The starting design was an antibody Fv modelled against a phosphopantetheine-binding protein from Pseudomonadota.

Target sequence: MTHDEVELSPLVAEIKNLLKENDVRLSDNFIELGGNSLLAMAIVEKLQRCNGIKIDLAQLLSKQIGEVKLSFFKQLDAE

Starting design: VH: EVQLQESGPSLVKPSQTLSLTCSVTGDSSNIEVWSWIRKFPGNKLEYMGYILKSGSAGYHPSLKSRISITRDTSKNQHYLQLSSVTTEDTATYYCANIPLEYWGEGTLVTVSA VL: DIVLTQSPATLSVTPGDSVSLSCRASQSVLKNLHWYQQKSHESPRLLIKYASTLESGIPSRFSGSGSGTDFTLSINSVETEDFGMYFCQQDLSIPLTFGGGTKLEIK

Here is the predicted structure of the unmutated complex.
Amino acid sequence: MTHDEVELSPLVAEIKNLLKENDVRLSDNFIELGGNSLLAMAIVEKLQRCNGIKIDLAQLLSKQIGEVKLSFFKQLDAE
Amino acid sequence: EVQLQESGPSLVKPSQTLSLTCSVTGDSSNIEVWSWIRKFPGNKLEYMGYILKSGSAGYHPSLKSRISITRDTSKNQHYLQLSSVTTEDTATYYCANIPLEYWGEGTLVTVSA
Amino acid sequence: DIVLTQSPATLSVTPGDSVSLSCRASQSVLKNLHWYQQKSHESPRLLIKYASTLESGIPSRFSGSGSGTDFTLSINSVETEDFGMYFCQQDLSIPLTFGGGTKLEIK
């Protein structure tokens, strides 16, 4: 698995779960798959809380899933 | 399949707090966002706000000063509180998931002296 | 807030007629526009999601079209069970908003 594929796995998994969609590709857009603003907000919150991953909400709404930038949320950077 | 049912008083006096419960049955494990919606006389629908599984809630700006949405995960229930009600808050209140696929049956709340 | 304007407010028809209901958004909602039916004494029922996708279990006489700001719900050959209120709803922008509704009634 490449570095990008490993780091994107929690995002893809959560998108599959929320949209009840088994076929989620890195070239897909979350909104075009059937997402909406509230589901996007739920994904961002859950990934930060459960995985320590920070995602820009606007990118999730506008970009291809594989182009969404993920940052690590470190304990020292939590605040 | 998921079933939702609203409950609470059908008559509330002006200036009081309207309190409603949404009870959820069935398999709701994949639902991340719960909503409250109301329908006014004249068929106008208003999205009131939401609550996430984490307990984080958000509200329509026009209601922000007097609305609270909370949950009790052990009871699989979500709650709406709307304070300082007036007759303009008379409506049928619904709970629903996001996306708005599953709706409760709705409960009419009348605000009257 | 994104305002959704539905027209006409009321549409009186005879069963068997074909009709179109309009929903216009004050700014683009892309394809994040959904259609609901609400009959008397019932909860809203999702008909069309994402402008044009028919919800499972909804009759094929219902269809939706449009993107951006202009959307249409079409009912081909209205049946007696179709009378009631129809609402559009957007979920691209918070707060989520509904249109004012179109009442489909028997002539």
């Amino acid at each position: 698995m490449t570095h990008d594929e490993v780091e994107l796995s929690p995002l893809v998994a959560e998108i599959k779960n929320l949209l009840k969609e088994n076929d989620v590709r890195l070239s897909d857009n979350f909104i075009e798959l059937g997402g909406n603003s509230l589901l996007a907000m739920a994904i961002v919150e859950k990934l930060q809380r459960c995985n320590g991953i920070k995602i820009d909400l606007a990118q999730l709404l506008s970009k291809q899933i594989g182009e969404v930038k993920l940052s690590f949320f470190k304990q020292l950077d939590a605040e | 399949e998921v079933q939702l049912q609203e409950s609470g008083p059908s008559l509330v006096k002006p200036s009081q707090t309207l309190s409603l419960t949404c009870s959820v049955t069935g398999d709701s494990s994949n639902i991340e966002v719960w909503s409250w919606i109301r329908k006014f006389p004249g068929n106008k629908l208003e999205y009131m706000g939401y609550i996430l599984k984490s307990g984080s809630a958000g509200y329509h700006p026009s209601l922000k000063s007097r609305i609270s949405i909370t949950r009790d995960t052990s009871k699989n229930q979500h709650y709406l509180q709307l304070s300082s009600v007036t007759t303009e808050d008379t409506a049928t209140y619904y709970c629903a998931n996001i996306p708005l696929e599953y709706w409760g049956e709705g409960t009419l709340v009348t605000v009257s002296a | 807030d994104i305002v959704l304007t539905q027209s006409p407010a009321t549409l009186s028809v005879t069963p068997g007629d074909s009709v179109s209901l309009s929903c216009r958004a004050s700014q683009s909602v892309l394809k994040n526009l959904h259609w609901y039916q609400q009959k008397s004494h019932e909860s809203p029922r999702l008909l069309i999601k994402y402008a044009s996708t028919l919800e499972s279990g909804i009759p094929s006489r219902f269809s939706g079209s449009g993107s951006g700001t202009d959307f249409t719900l079409s009912i081909n050959s209205v049946e007696t069970e179709d009378f009631g209120m129809y609402f559009c709803q957007q979920d691209l922008s918070i707060p989520l908003t509904f249109g004012g509704g179109t009442k489909l009634e028997i002539k």

Residues are numbered sequentially along each chain, without an antibody numbering scheme. The Fv sat over the target helix bearing L38, surrounding that leucine with VH V33, Y47, Y50 and I98 and VL I94 and L96. To one side, VL hydrogen-bonded to the target stretch from G34 to S37. To the other, VH E32 formed a salt bridge with target K46, and VH S54 hydrogen-bonded to target E45. All structures and effects on binding described here were computed, and none was measured.

The first candidate, VL D91P in CDR-L3, was predicted to loosen binding. The aspartate had hydrogen-bonded to target N36, while its backbone bonded to target S37. Proline lacks an amide hydrogen and restricts the backbone, which may have disrupted this arrangement, although the variant gave no reliable pose to inspect.

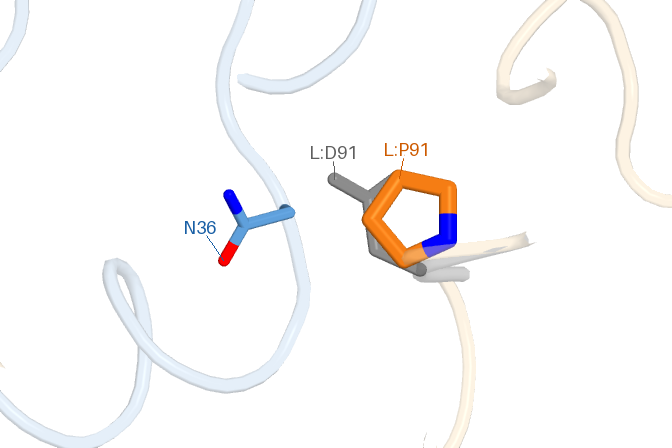
VL D91P laid onto the earlier pose near target N36, with the old side chain gray, the new one orange and target residues blue. Each close-up shows one of several predicted models, with close polar atoms joined by dashes; the description keeps to bonds found in a majority of the models.

With VL L96P, in the same loop, modelled binding also dropped. The leucine had rested against target L38. Proline could have shortened that reach or distorted the loop, but the complex was too uncertain to distinguish these possibilities.

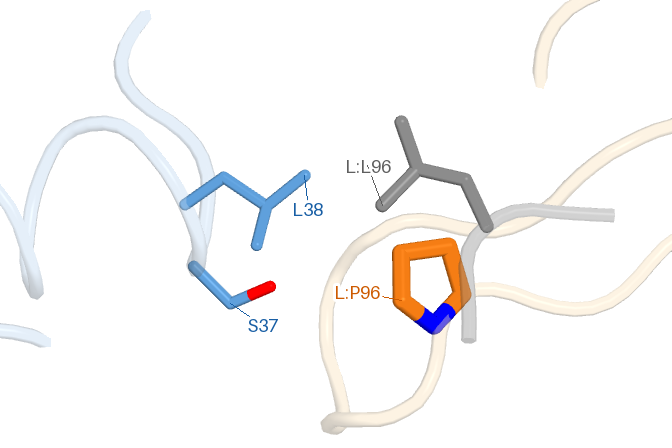
VL L96P beside target S37 and L38.

VH N30S, in CDR-H1, left predicted affinity about the same. The asparagine had only grazed target N17 and L18, and the serine grazed K20 instead, so there was apparently little to lose.

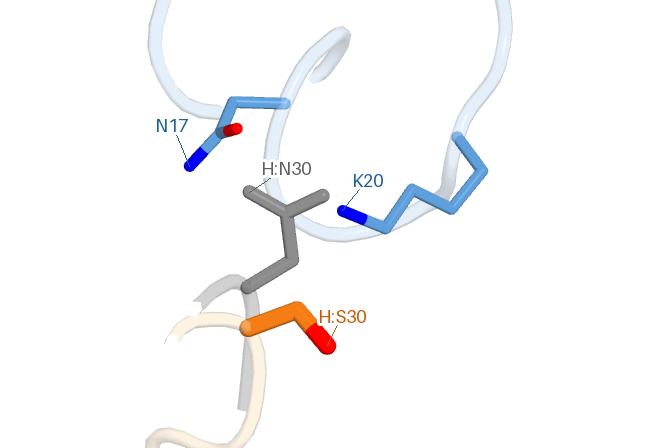
VH N30S with target N17 and K20.

The modelled complex suggested that VL S93T, in CDR-L3, made little difference to binding. Both side chains merely brushed target S37, and the added methyl group found no new partner.

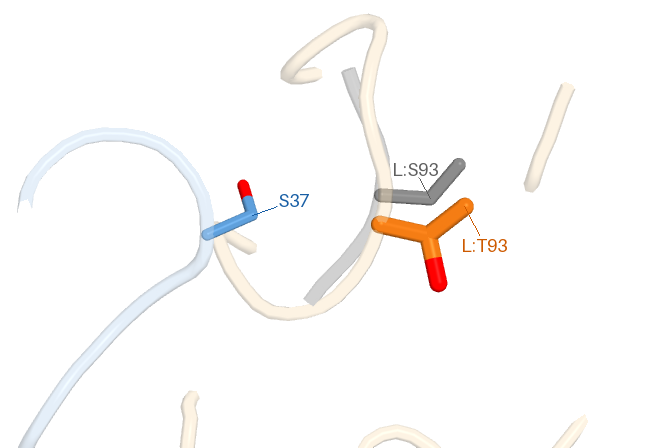
VL S93T next to target S37.

For VH Y50L, in CDR-H2, computed binding fell sharply. The tyrosine had lain against target L38 and M41, and its replacement yielded no dependable pose. Since leucine is also hydrophobic, the broad aromatic ring probably supplied a fit that hydrophobicity alone could not.

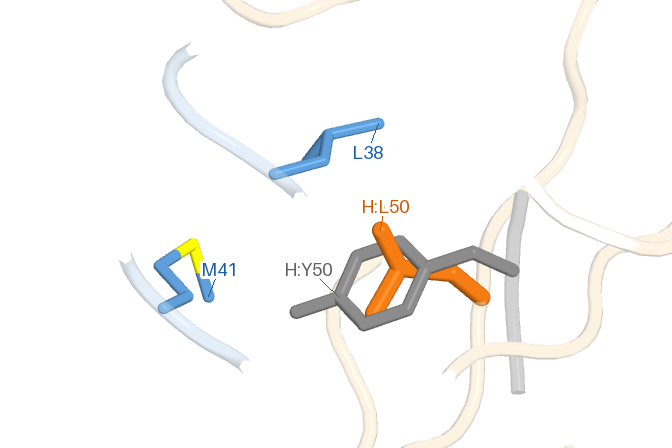
VH Y50L facing target L38 and M41.

VL I94Q, in CDR-L3, kept expected affinity roughly unchanged. Glutamine retained the isoleucine's packing against target L38 and M41, presumably through its methylene groups, though not against S37. VH V33 also lost touch with L38. The swap was tolerated but not kept.

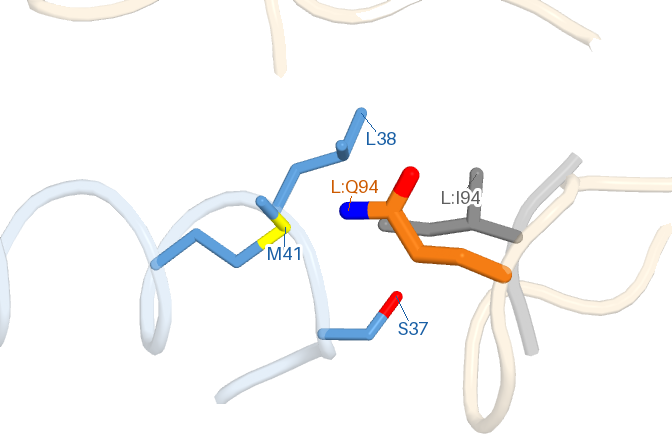
VL I94Q with target S37, L38 and M41.

The prediction for VH N30T was likewise of little change in binding. Threonine settled against target K20, where asparagine had only skimmed N17 and L18, but this peripheral contact brought no evident benefit.

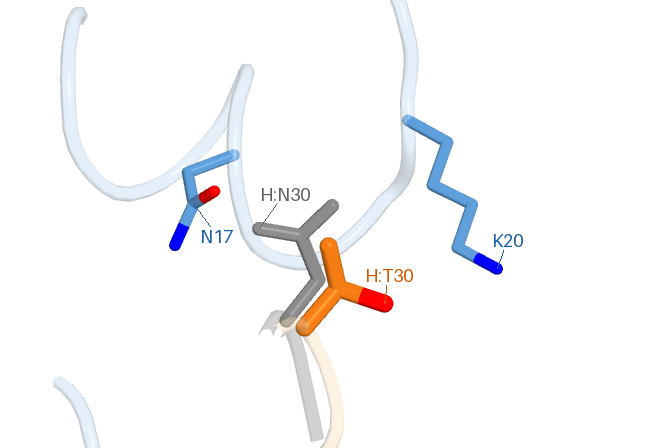
VH N30T near target N17 and K20.

With VH K53M, in CDR-H2, modelled binding rose. Neither residue touched the target consistently, and the contact gained was elsewhere, between VH N30 and target K20. Removing a positive charge near target K46 and R49 may have helped, but the contacts did not explain the improvement. This candidate became the working design.

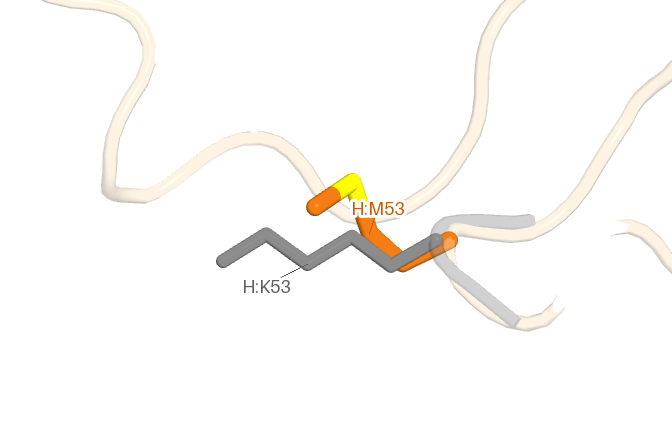
VH K53M, with no target residue close enough to be drawn.

VL L92A, in CDR-L3, greatly lowered predicted affinity. The leucine had packed against target I31, and with alanine no trustworthy pose emerged. A methyl group was probably too short to maintain this hydrophobic contact.

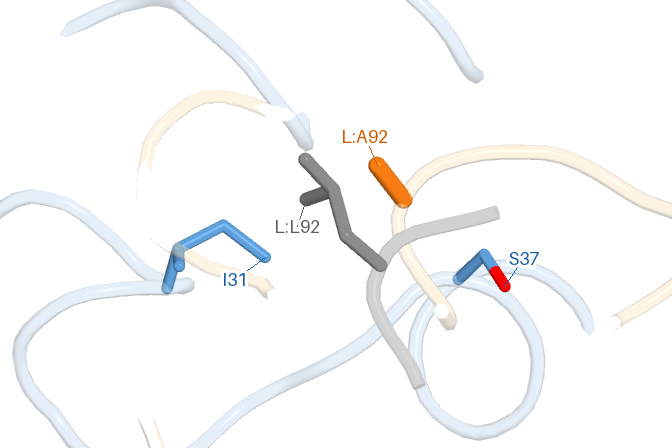
VL L92A alongside target I31 and S37.

The model indicated that VL N32T, in CDR-L1, weakened binding. Asparagine had hydrogen-bonded to the backbone of target G35, whereas threonine only brushed I31 and G35, its hydroxyl perhaps lying too close to its own main chain to reach. VH N30 and L52 also lost their packing against target K20 and A42, respectively.

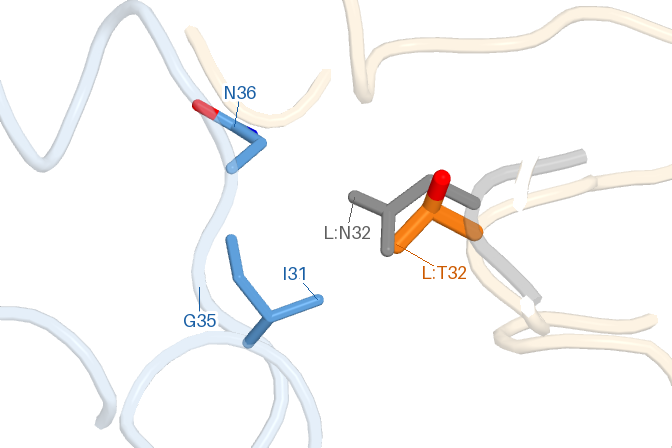
VL N32T with target I31, G35 and N36.

For VH P99F, in CDR-H3, computed binding declined. Proline had lightly touched target N36 and L39, and phenylalanine packed against L39. However, VH E32 lost its salt bridge to target K46, along with its unfavorable proximity to target E14. The bulky ring may have gained local contact at the expense of the wider fit.

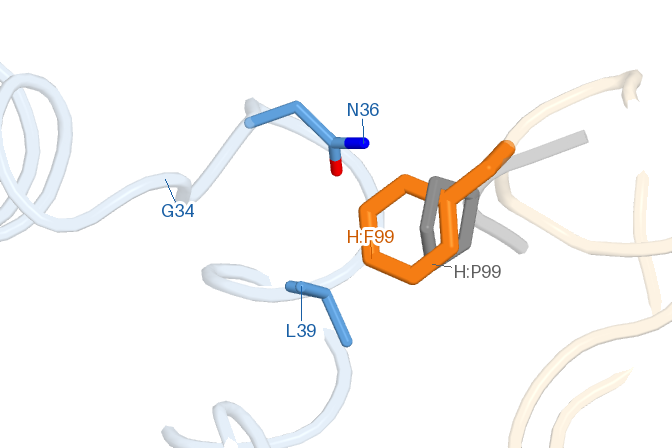
VH P99F near target G34, N36 and L39.

VH Y50P reduced expected affinity. Proline still touched target L38 but did not reach M41. VH N30 also left target K20, and VL Y50 lost its hydrogen bond to the target G35 backbone. Together with the leucine result, this suggested that smaller aliphatic residues could not stand in for the ring.

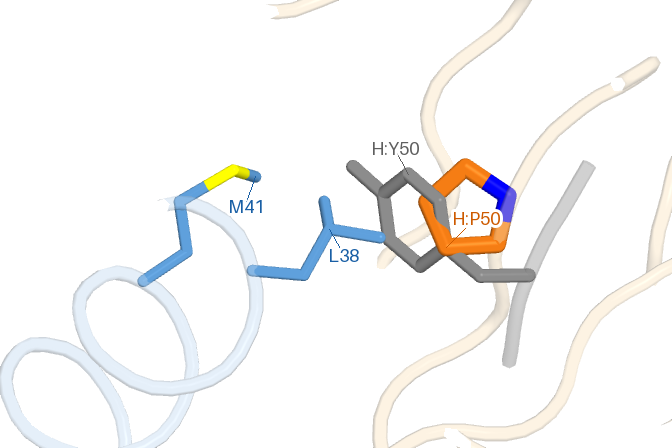
VH Y50P beside target L38 and M41.

In the modelled complex, VH I98L in CDR-H3 loosened binding. Isoleucine had contacted both target L38 and L39, but leucine kept only L38. The packing of VH N30 against target K20 disappeared, as did hydrogen bonds from VL Y50 to target G35 and from the VL D91 backbone to target S37. Because the two residues are isomers, the position of the branch seemed to matter.

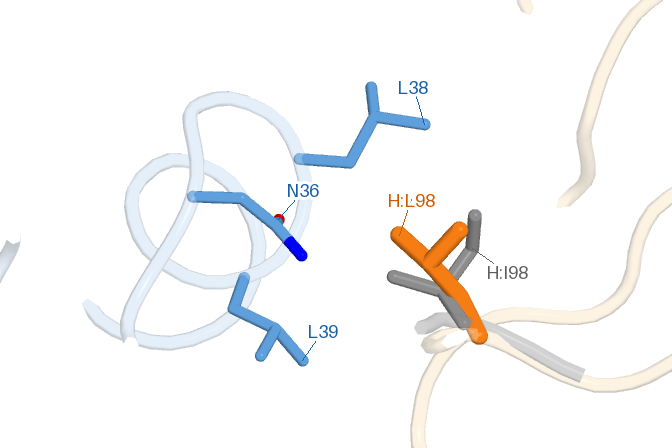
VH I98L with target N36, L38 and L39.

With VL D91S, predicted binding rose. The pose shifted, and the aspartate's contacts with target N36 and S37 gave way to a hydrogen bond from the serine backbone to N36. VH E32 gained a salt bridge to target R49, VH M53 packed against that arginine, and VH N30 exchanged its contact with target K20 for a backbone hydrogen bond to N17. Meanwhile, VH Y47 left target L38 and VH Y50 left M41. The carboxylate was thus dispensable, and a small residue with an ordinary backbone may have allowed a better seating where proline had not. The swap was added to the working design.

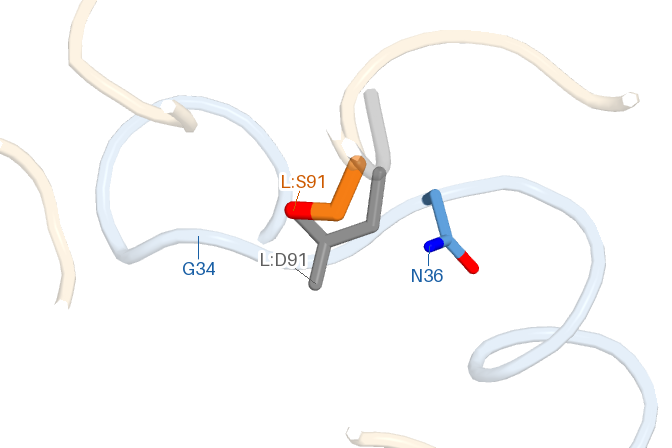
VL D91S near target G34 and N36, with the old binder laid onto the new pose.

VH P99S lowered computed affinity substantially. In the shifted pose, proline had just touched target L18, while serine made no consistent contact. VH N30 lost its bond to target N17, and VH V33 its packing against L38. New contacts from VH S54 to target E45, VH I98 to L39 and VL Y50 to G34 did not compensate. A small polar residue may have provided neither proline's rigidity nor a useful nonpolar surface.

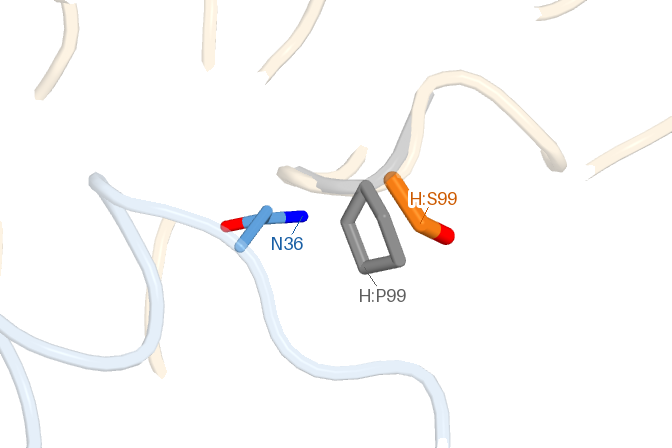
VH P99S near target N36, with the old binder laid onto the new pose.

The model suggested that VH P99M left binding about where it was. Methionine packed against target L39 in place of proline's slight contact with L18. VH I98 regained target L39, VH Y50 regained M41, and the VH S54 backbone bonded to E45. Conversely, VH N30 lost its bond to target N17, and VH E32 moved away from L18 and the like-charged E14. A flexible nonpolar chain seemed easier to accommodate than serine or phenylalanine, though the latter had been tried in the earlier pose. Proline was retained.

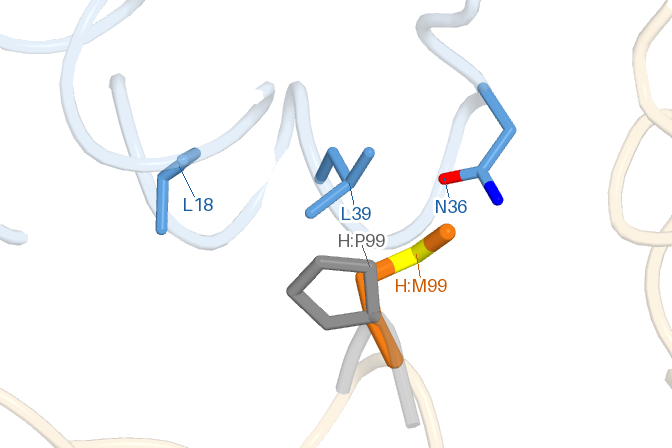
VH P99M with target L18, N36 and L39.

For VL N32H, modelled binding improved. Histidine preserved the asparagine's packing against target G34 and its hydrogen bond to the G35 backbone, while adding both packing and a backbone hydrogen bond at target I31. VL Y50 also regained its bond to the target G34 backbone. The flat, polar ring appeared to span a stretch of exposed main chain that threonine had barely reached, and the swap was kept.

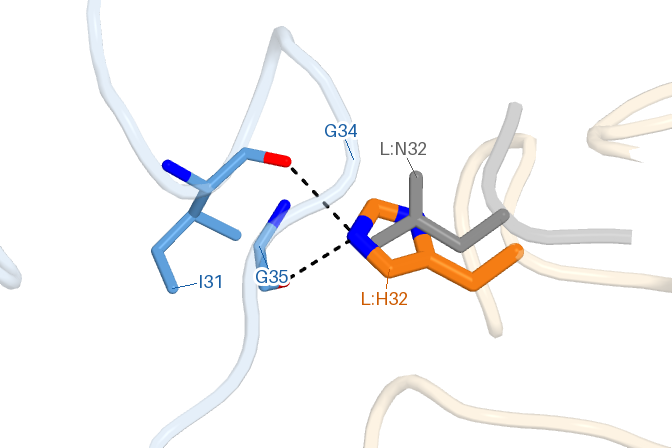
VL N32H against target I31, G34 and G35.

The best design overall therefore carried VH K53M, VL D91S and VL N32H. It was predicted to bind far better than the starting design, although its modelled interface was only moderately certain.

Final design: VH: EVQLQESGPSLVKPSQTLSLTCSVTGDSSNIEVWSWIRKFPGNKLEYMGYILMSGSAGYHPSLKSRISITRDTSKNQHYLQLSSVTTEDTATYYCANIPLEYWGEGTLVTVSA VL: DIVLTQSPATLSVTPGDSVSLSCRASQSVLKHLHWYQQKSHESPRLLIKYASTLESGIPSRFSGSGSGTDFTLSINSVETEDFGMYFCQQSLSIPLTFGGGTKLEIK

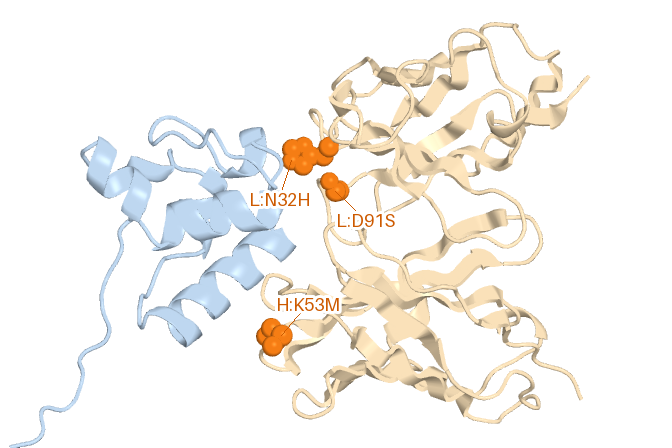
The whole final complex, with the target pale blue, the binder pale orange and side chains that differ from the start shown as orange spheres.

Taken together, the predictions favored a hydrophobic surround for target L38, formed in the final design by VH V33, Y50 and I98 and VL I94. Shape mattered here, with tyrosine preferred at VH 50 and isoleucine at VH 98, whereas VL 94 accepted glutamine. Along target I31 to N36, they favored polar groups able to reach the target, notably histidine at VL 32, supported by VL Y50 and a small serine at VL 91. Across target E45, K46 and R49, the favored design offered a hydroxyl at VH 54, an acid at VH 32 and methionine in place of lysine at VH 53, though only the last of these was tested. VH 30 and VL 93 tolerated small polar alternatives. The predictions argued against proline at VL 91 or 96, alanine in place of VL L92, threonine at VL 32, smaller aliphatic residues at VH 50, and serine or phenylalanine in place of VH P99.